# A nanobody on the loop surface of YbiA

The nanobody covered a patch of swarming motility protein YbiA, from the PVC group of bacteria, made mostly of loops and bordered by helices and a strand.

Target: MKTEEKKPVKFSGVSDKNGYFSNFASFPVTIDGKTWPTVEHYVQARQFKNGEYDEEILKYRSASIVVRMSREREGARRADWDKVKDKVMRKAVKAKFSQHENLRERLLATGDQPIVQNTPNNDYWGDGGDGSGQNRMGKILMEIRTQMAKDHPDVVKRLRK

Starting nanobody: QVQLQESGGGLVQAGGSLRLSCTYSGQILERGVMGWFRQAPGKERETVATIWLSADFTQYADAVKGRFTISRDNAKDTVYLEMNSLKPEDTAVYYCASDDGYGDDDEFKNWGQGTQVTVSS

Co-folded model of the target and the binder:
């Protein structure tokens, strides 16, 4: 008898039911002594060496504006960005779910369900809309979920009920 | 739709203090952002202070840093602006606003009606 596939937890944008998974959601993160309005602000700023655009990026509340600013400055992006971007994202996502207890509980409540960033607009971080994308964002979220479960066994025990 | 109501404005002498309150009703997402804005006669409306409802993360306009404090009381569905060391140039209509953190600009989507603050010399 074949076991059932687990239903994925999908998110696309901030307004969705699971929009709290989005890097654009306004859950500030403090990393290396500096507070960023969203995970996206931090990740975009790390594309540039020595924090050269940190203060300009921090002037804006909107992650969408920050993405456009970074795109306009693509010529200044660090040469090793593709090598380090997953590490940068992982650090920021860990900070988000470590520093926001309610979000940590929501992440742990997904149990062992697959997590998918379901969007046609991104094949690397998301699933490409049709499942053809790499879903690196969902993989990082599931990795962080595993780490948080180890660090918070009492929360996991409570949620199992 | 979020509904916002400011109160606490009035007339105060320079150097004085005033506390504005913004009571909100309707659905505010925990990832939401609220702010205080002001508009003086003949000037553009400007940001005074913002607060992220998911944390105690705040930002202030340079002109008010060190004198104004934005804070919240989630039990009362209220955001405050504590204004100290008031100056005549702080005279304006003060607006409370909210946003759900979504969008491609920094504009707030929901606005109160405003409360007048007048600082006399």
């Amino acid at each position: 008898m074949k076991t059932e596939e687990k239903k994925p937890v999908k998110f696309s944008g901030v307004s969705d039911k699971n929009g709290y998974f989005s890097n654009f959601a306004s859950f500030p993160v403090t990393i290396d002594g500096k507070t960023w309005p969203t995970v996206e602000h931090y990740v975009q700023a790390r594309q540039f060496k020595n924090g050269e655009y940190d203060e300009e990026i921090l002037k804006y509340r909107s992650a969408s504006i920050v993405v456009r600013m970074s795109r306009e400055r693509e010529g200044a992006r660090r040469a090793d960005w593709d090598k380090v971007k997953d590490k940068v994202m992982r650090k920021a996502v860990k900070a988000k779910f470590s520093q926001h207890e309610n979000l940590r509980e929501r992440l742990l409540a997904t149990g062992d369900q697959p997590i998918v960033q379901n969007t046609p607009n991104n094949d690397y971080w998301g699933d490409g809309g049709d499942g053809s994308g790499q879903n690196r964002m969902g993989k990082i979220l599931m990795e962080i979920r595993t780490q948080m479960a180890k660090d918070h066994p009492d929360v996991v025990k409570r949620l199992r009920k | 739709q979020v509904q916002l109501q400011e109160s606490g404005g009035g007339l105060v002498q320079a150097g004085g203090s005033l506390r504005l309150s913004c009571t909100y009703s309707g659905q505010i997402l925990e990832r939401g952002v609220m702010g205080w804005f002001r508009q003086a006669p003949g000037k553009e409306r400007e940001t005074v202070a913002t607060i992220w409802l998911s944390a105690d993360f705040t930002q202030y306009a340079d002109a008010v840093k060190g004198r104004f404090t934005i804070s919240r009381d989630n039990a009362k569905d209220t955001v405050y602006l504590e204004m100290n060391s008031l100056k005549p140039e702080d005279t304006a209509v003060y607006y409370c606003a909210s946003d759900d953190g979504y969008g491609d600009d920094d504009e707030f989507k929901n606005w109160g009606q405003g409360t007048q603050v007048t600082v006399s010399s």

Numbering is sequential along each chain, without an antibody scheme. One target loop presented Ser26, Phe27 and Pro28 to the binder's CDR1 and CDR2, while another presented Tyr60, Arg61 and Ser62, chiefly to CDR3.

All structures and effects described here came from computation, with no experiment behind them. Each step edited the parent sequence, the best design up to that point, and its edits were carried forward only if the variant surpassed that parent.

## Around the target's Arg61

Step 1 changed the binder's Asp99 to Arg. The aspartate had lain against the target's Arg61 in a salt bridge. The edit was predicted to diminish binding greatly, and no reliable pose emerged. Replacing an attractive charge pair with two positive charges was the likely cause.

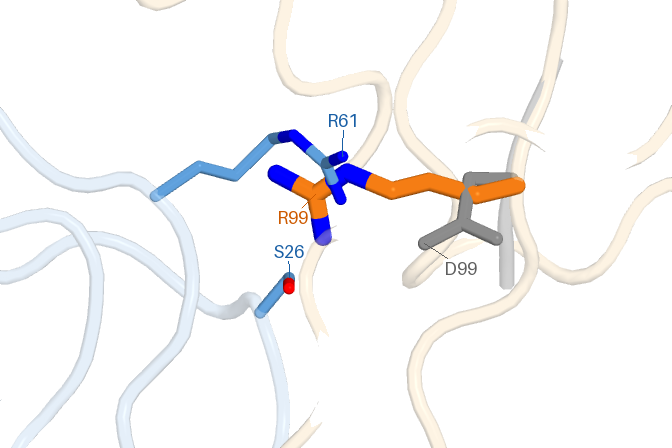
Asp99 to Arg, overlaid on the earlier pose near target Ser26 and Arg61, with the old side chain gray, the new one orange and target residues blue. Each close-up shows one of several predicted models, with close polar atoms joined by dashes; the description keeps to bonds found in a majority of the models.

Step 2 combined Glu30 to Asp, Ser54 to Thr and Asp106 to Tyr. Glu30 had touched the target's Phe27, hydrogen-bonded to its Asn102 and formed a salt bridge with its Arg106. Ser54 had bonded to the target's Ser26 backbone, and Asp106 to its Arg61 and Ser62 backbone. The variant came out far behind in the prediction, with its placement uncertain. Several polar anchors had changed together, so none could be singled out.

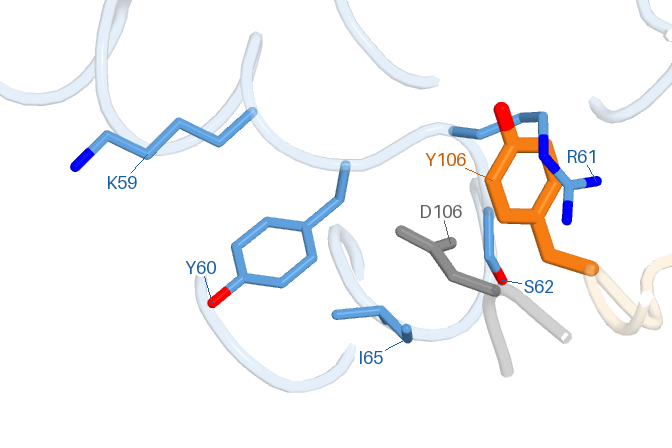
Asp106 to Tyr, overlaid on the earlier pose beside target Tyr60, Arg61, Ser62 and Ile65.

In step 3, Val33 to Asn, Ala55 to His and Asp105 to His came together. Val33 had rested against the target's Arg61 and Ala55 against its Pro28, while Asp105 only grazed its Ser62 and Ile65. The calculation strongly disfavored the set and found no dependable pose. Polar replacements may have suited the small nonpolar contacts poorly.

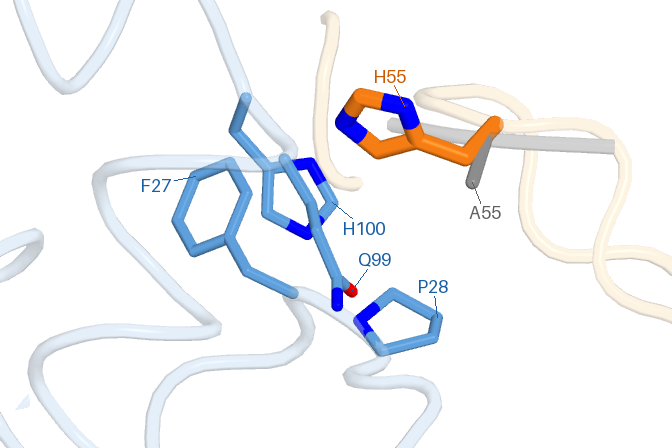
Ala55 to His near target Phe27, Pro28 and His100.

## The Phe27 and Pro28 surface and its margins

Step 4 changed Ser54 to Lys, replacing a residue that lay against the target's Phe27 and bonded to its Ser26 backbone. This was expected to reduce affinity sharply. The complex could not be modelled reliably, but a long, charged chain plausibly fitted badly so near the target's main chain.

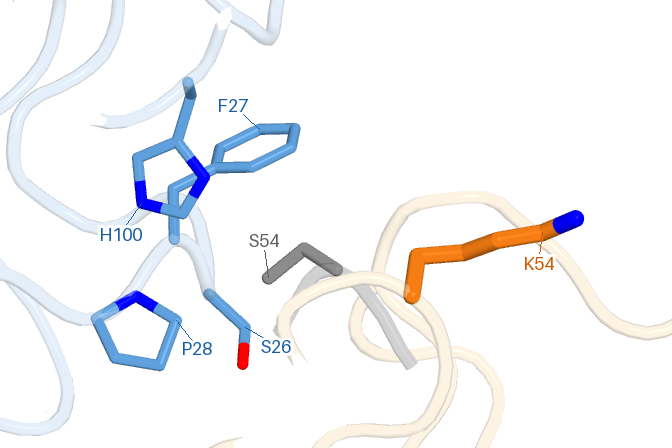
Ser54 to Lys beside target Ser26, Phe27 and Pro28.

Step 5 made the edit Phe57 to Met, where the ring had covered the target's Pro28, Thr35 and Pro37. Methionine came out behind in the prediction and had no settled pose. Aromatic faces stack well against proline, and a flexible chain probably made a poor substitute.

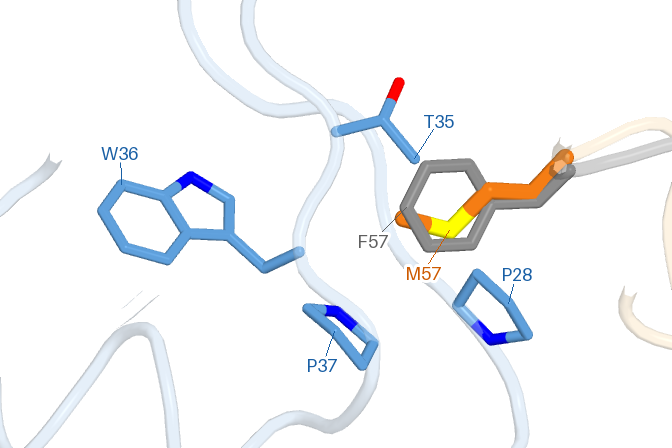
Phe57 to Met near target Pro28, Thr35 and Pro37.

Step 6 joined Glu30 to Met, Gln59 to Phe and Gly103 to Arg. Glu30 had paired with the target's Arg106, Gln59 had bonded to its Leu58 backbone, and Gly103 had brushed its Ser62. The combination was predicted to diminish binding severely, leaving the pose in doubt. Lost polar bonds or an added positive charge near Arg61 could each have contributed.

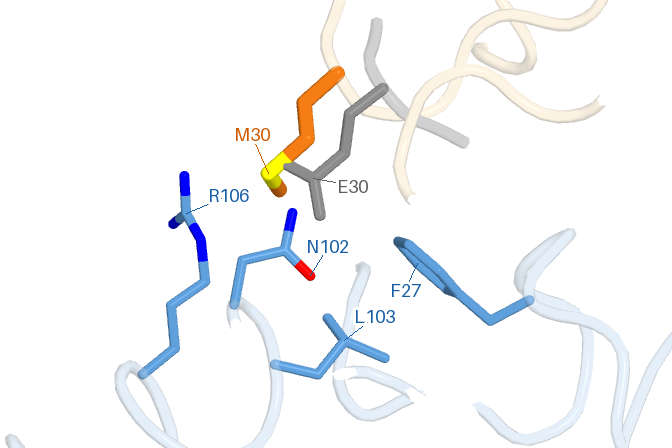
Glu30 to Met near target Phe27, Asn102 and Arg106.

Step 7 changed Phe57 to Leu, again at the contact with the target's Pro28, Thr35 and Pro37. Leucine was heavily disfavored by the calculation and could not be placed with confidence. Together with methionine, it suggested that hydrophobicity alone was insufficient and that the flat ring mattered.

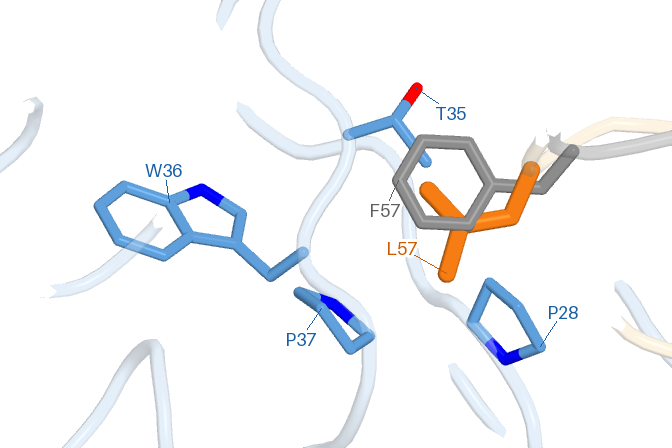
Phe57 to Leu, overlaid on the earlier pose near target Pro28, Thr35 and Pro37.

Step 8 introduced Glu30 to Ile, Val33 to Tyr and Asp104 to Trp. Glu30 had engaged the target's Arg106 and Val33 its Arg61, while Asp104 had skimmed its Ser62, Ser64, Ile65 and Arg68. A large reduction in affinity was expected, and no trustworthy pose was found. The variant traded acidic groups for bulk, perhaps a poor exchange on a surface bearing arginines.

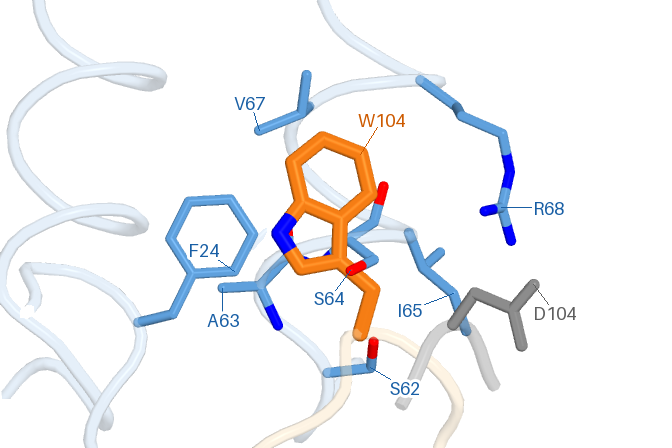
Asp104 to Trp, overlaid on the earlier pose near target Ser62, Ser64, Ile65 and Arg68.

## The neighborhood of the target's Ser26

Step 9 combined Glu30 to Met, Trp52 to Gln and Asp104 to Ser. Trp52 had spanned the target's Ser26, Pro28, Pro37 and Arg61, between the Glu30 salt bridge and the light Asp104 contacts. The calculation disfavored this variant, whose pose remained unresolved. Losing the broad indole ring may have mattered, though the other edits obscured its share.

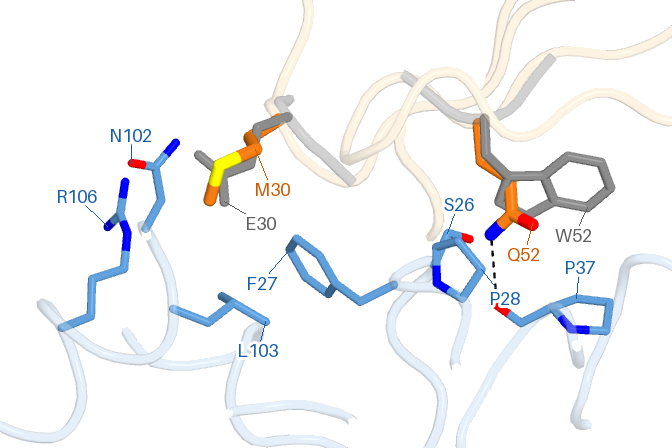
Trp52 to Gln and Glu30 to Met, with target Ser26, Phe27, Pro28, Pro37 and Arg106.

Step 10 changed Ser54 to Gly, removing the side chain beside the target's Ser26 and Phe27. Glycine came out behind in the prediction, without a secure pose. Since it could not crowd anything, lost contact or a looser CDR2 seemed the likelier explanation.

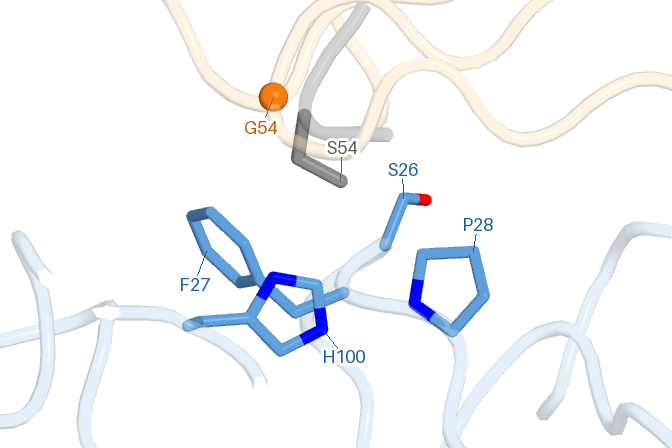
Ser54 to Gly beside target Ser26, Phe27 and Pro28.

Step 11 made the single edit Trp52 to Glu, at the ring that linked the target's prolines with its Arg61. The edit was expected to reduce affinity, and the binding arrangement was uncertain. Any attraction to Arg61 apparently could not replace the wide aromatic surface.

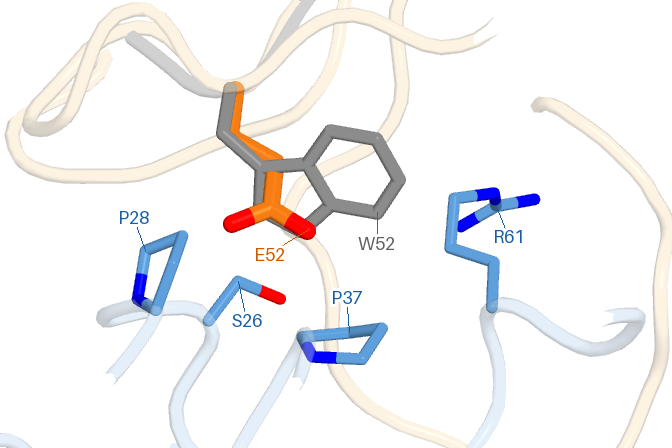
Trp52 to Glu, overlaid on the earlier pose among target Ser26, Pro28, Pro37 and Arg61.

Step 12 brought Glu30 to Trp, Tyr102 to His and Phe108 to Ile. Glu30 had bonded to the target's Asn102 and Arg106, Tyr102 had grazed its Val14 and Ser15, and Phe108 had leaned on its Arg61. The design fell far behind in the prediction, with no convincing pose. Every Glu30 replacement had lost ground, but always alongside other edits, so its importance remained an inference.

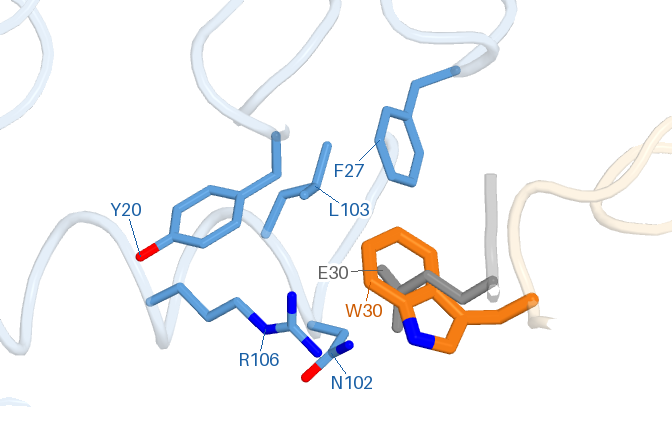
Glu30 to Trp near target Phe27, Asn102 and Arg106.

Step 13 changed Ser54 to Arg, at the same contact with the target's Ser26 and Phe27. Arginine was predicted to diminish binding greatly and gave no credible pose. The results with lysine, glycine and arginine suggested a site that needed a side chain but had little tolerance for a long, positive one.

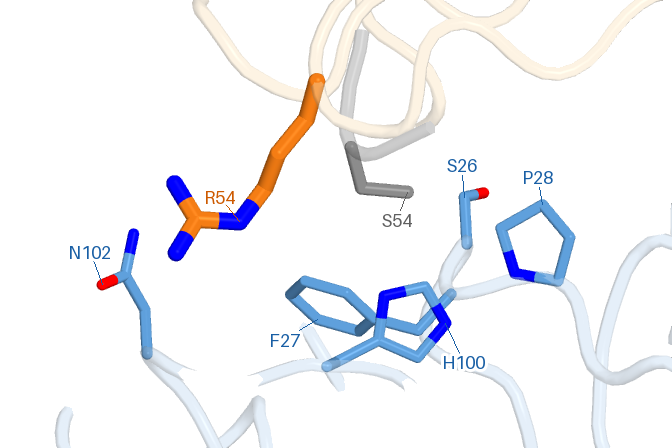
Ser54 to Arg near target Ser26, Phe27, Pro28 and His100.

Step 14 changed Arg31 to Ser. The arginine had touched the target's Val14, Ser26 and Phe27 and hydrogen-bonded to the Val14 backbone. The edit was predicted to boost binding greatly, and the variant became the parent sequence. Ser31 kept the Ser26 and Phe27 contacts but gave up Val14. The binder's Tyr102 now settled against Val14, and its Gly101 backbone bonded to the target's Ser26. The shorter side chain had probably made room for CDR3 to approach.

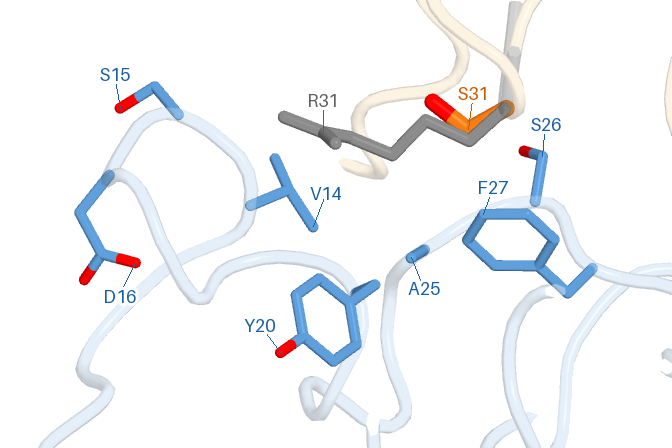
Arg31 to Ser near target Val14, Ser26 and Phe27.

## CDR3 and the aromatic residues of CDR2

Step 15 combined Asp105 to Glu, Glu107 to Asp and Phe108 to Tyr. All lay by the target's Arg61, which Asp105 touched lightly, Glu107 bonded through its backbone and Phe108 rested against. The calculation disfavored the set. Glu105 gained a backbone bond to Arg61, and the other edited positions kept their contacts. However, the binder's Ser31 lost the target's Ser26, Gly103 lost its bond to Ser62, and Asp106 lost its packing against Tyr60. Even conservative edits seemed able to shift the loop's fit.

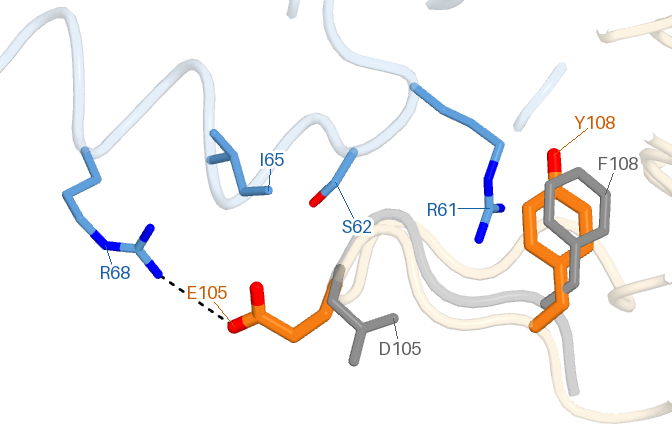
Asp105 to Glu and Phe108 to Tyr near target Arg61, Ser62 and Ile65.

Step 16 made the edits Leu29 to Ser, Phe57 to Tyr and Tyr102 to Asn. Leu29 had no lasting target contact, Phe57 covered the target's Pro28, Thr35 and Pro37, and Tyr102 touched its Val14 and Ser15. The variant came out ahead in the prediction, and all three edits entered the parent sequence. Ser29 stayed clear of the target, Tyr57 preserved the ring's contacts, and the binder's Asn102 touched Val14 and bonded to the Ser26 backbone. The binder's Trp52 gained a bond to Ser26 as Gly101 lost one, while Asp104 gained packing against the target's Ser64 and Asp106 lost it against Ile65. Better hydrogen bonding around Ser26 may have helped, although no edit was isolated.

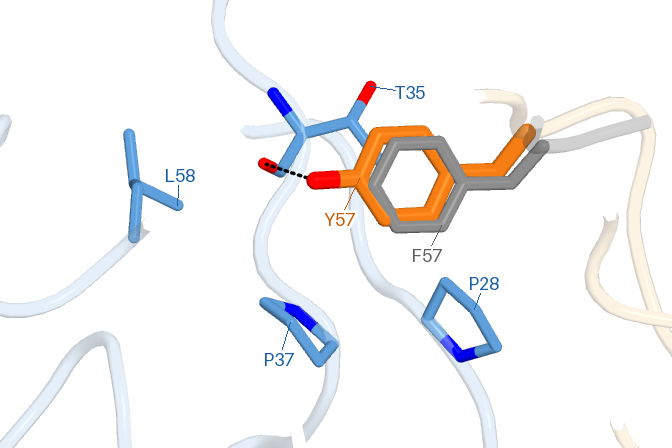
Phe57 to Tyr near target Pro28, Thr35, Pro37 and Leu58.

Step 17 combined Trp52 to Tyr, Tyr57 to Ser and Asp105 to Asn. The two rings had shared the target's Pro28 and Pro37, with Trp52 also bonding to its Ser26, while Asp105 was marginal. These edits were expected to reduce affinity greatly. Tyr52 retained only Pro28 and Arg61, Ser57 retained only Pro28, and Asn105 stayed marginal. The binder's Ala55, Gln59 and Asp104 also lost contacts. The smaller side chains had probably left too much of the proline patch uncovered.

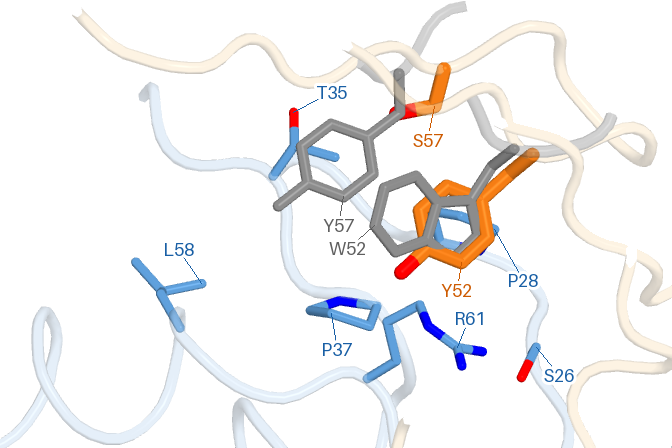
Trp52 to Tyr and Tyr57 to Ser, with target Ser26, Pro28, Thr35, Pro37 and Arg61.

Step 18 changed Gly101 to Thr, at a residue that only brushed the target's Ser26 and Arg61. Threonine was strongly disfavored by the calculation. It grazed Arg61 alone, and the binder's Trp52 lost its bond to Ser26, while Asp104 lost its Ser62 bond and Ser64 packing. New contacts appeared from the binder's Asp99, Asn102 and Asp104 to the target's Arg61, Phe24 and Arg68, respectively. Glycine had probably allowed a loop shape that a branched residue could not adopt.

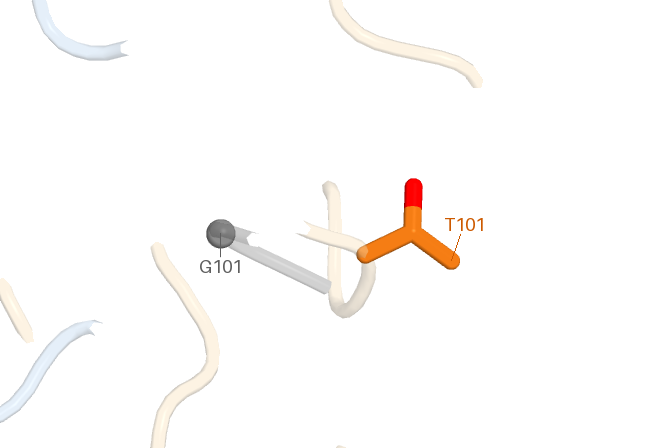
Gly101 to Thr, with the old binder overlaid on the new pose and no target residue close enough to be drawn.

## What the target wants

The best design was the one from step 16, carrying Leu29 to Ser, Arg31 to Ser, Phe57 to Tyr and Tyr102 to Asn. It came out far ahead of the start in the prediction, with a confidently modelled interface.

Final nanobody: QVQLQESGGGLVQAGGSLRLSCTYSGQISESGVMGWFRQAPGKERETVATIWLSADYTQYADAVKGRFTISRDNAKDTVYLEMNSLKPEDTAVYYCASDDGNGDDDEFKNWGQGTQVTVSS

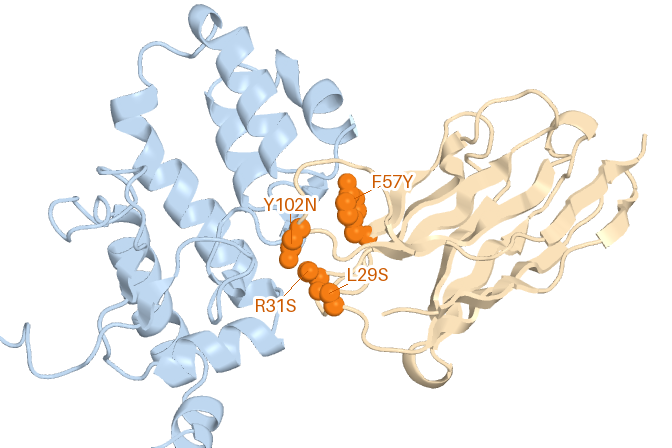
The whole final complex, with the target pale blue, the binder pale orange and side chains that differ from the start as orange spheres.

The predictions favored aromatic cover for the target's Pro28 and Pro37, from tryptophan at binder position 52 and phenylalanine or tyrosine at 57. Beside the target's Ser26 and Phe27, they favored small serines at binder positions 31 and 54, with glycine at 101. Opposite the target's Arg61, they favored the binder's Asp99. The binder's Glu30 against the target's Arg106, its Asn102 against Ser26, and its Asp104, Asp106 and Phe108 along the Tyr60 to Ser64 stretch completed the interface, though these positions were edited only in combinations.

The changes to avoid, by these predictions, were a positive charge at binder position 99, long basic side chains at 31 or 54, removal of the side chain at 54, nonaromatic residues at 52 or 57, and a branched residue at 101.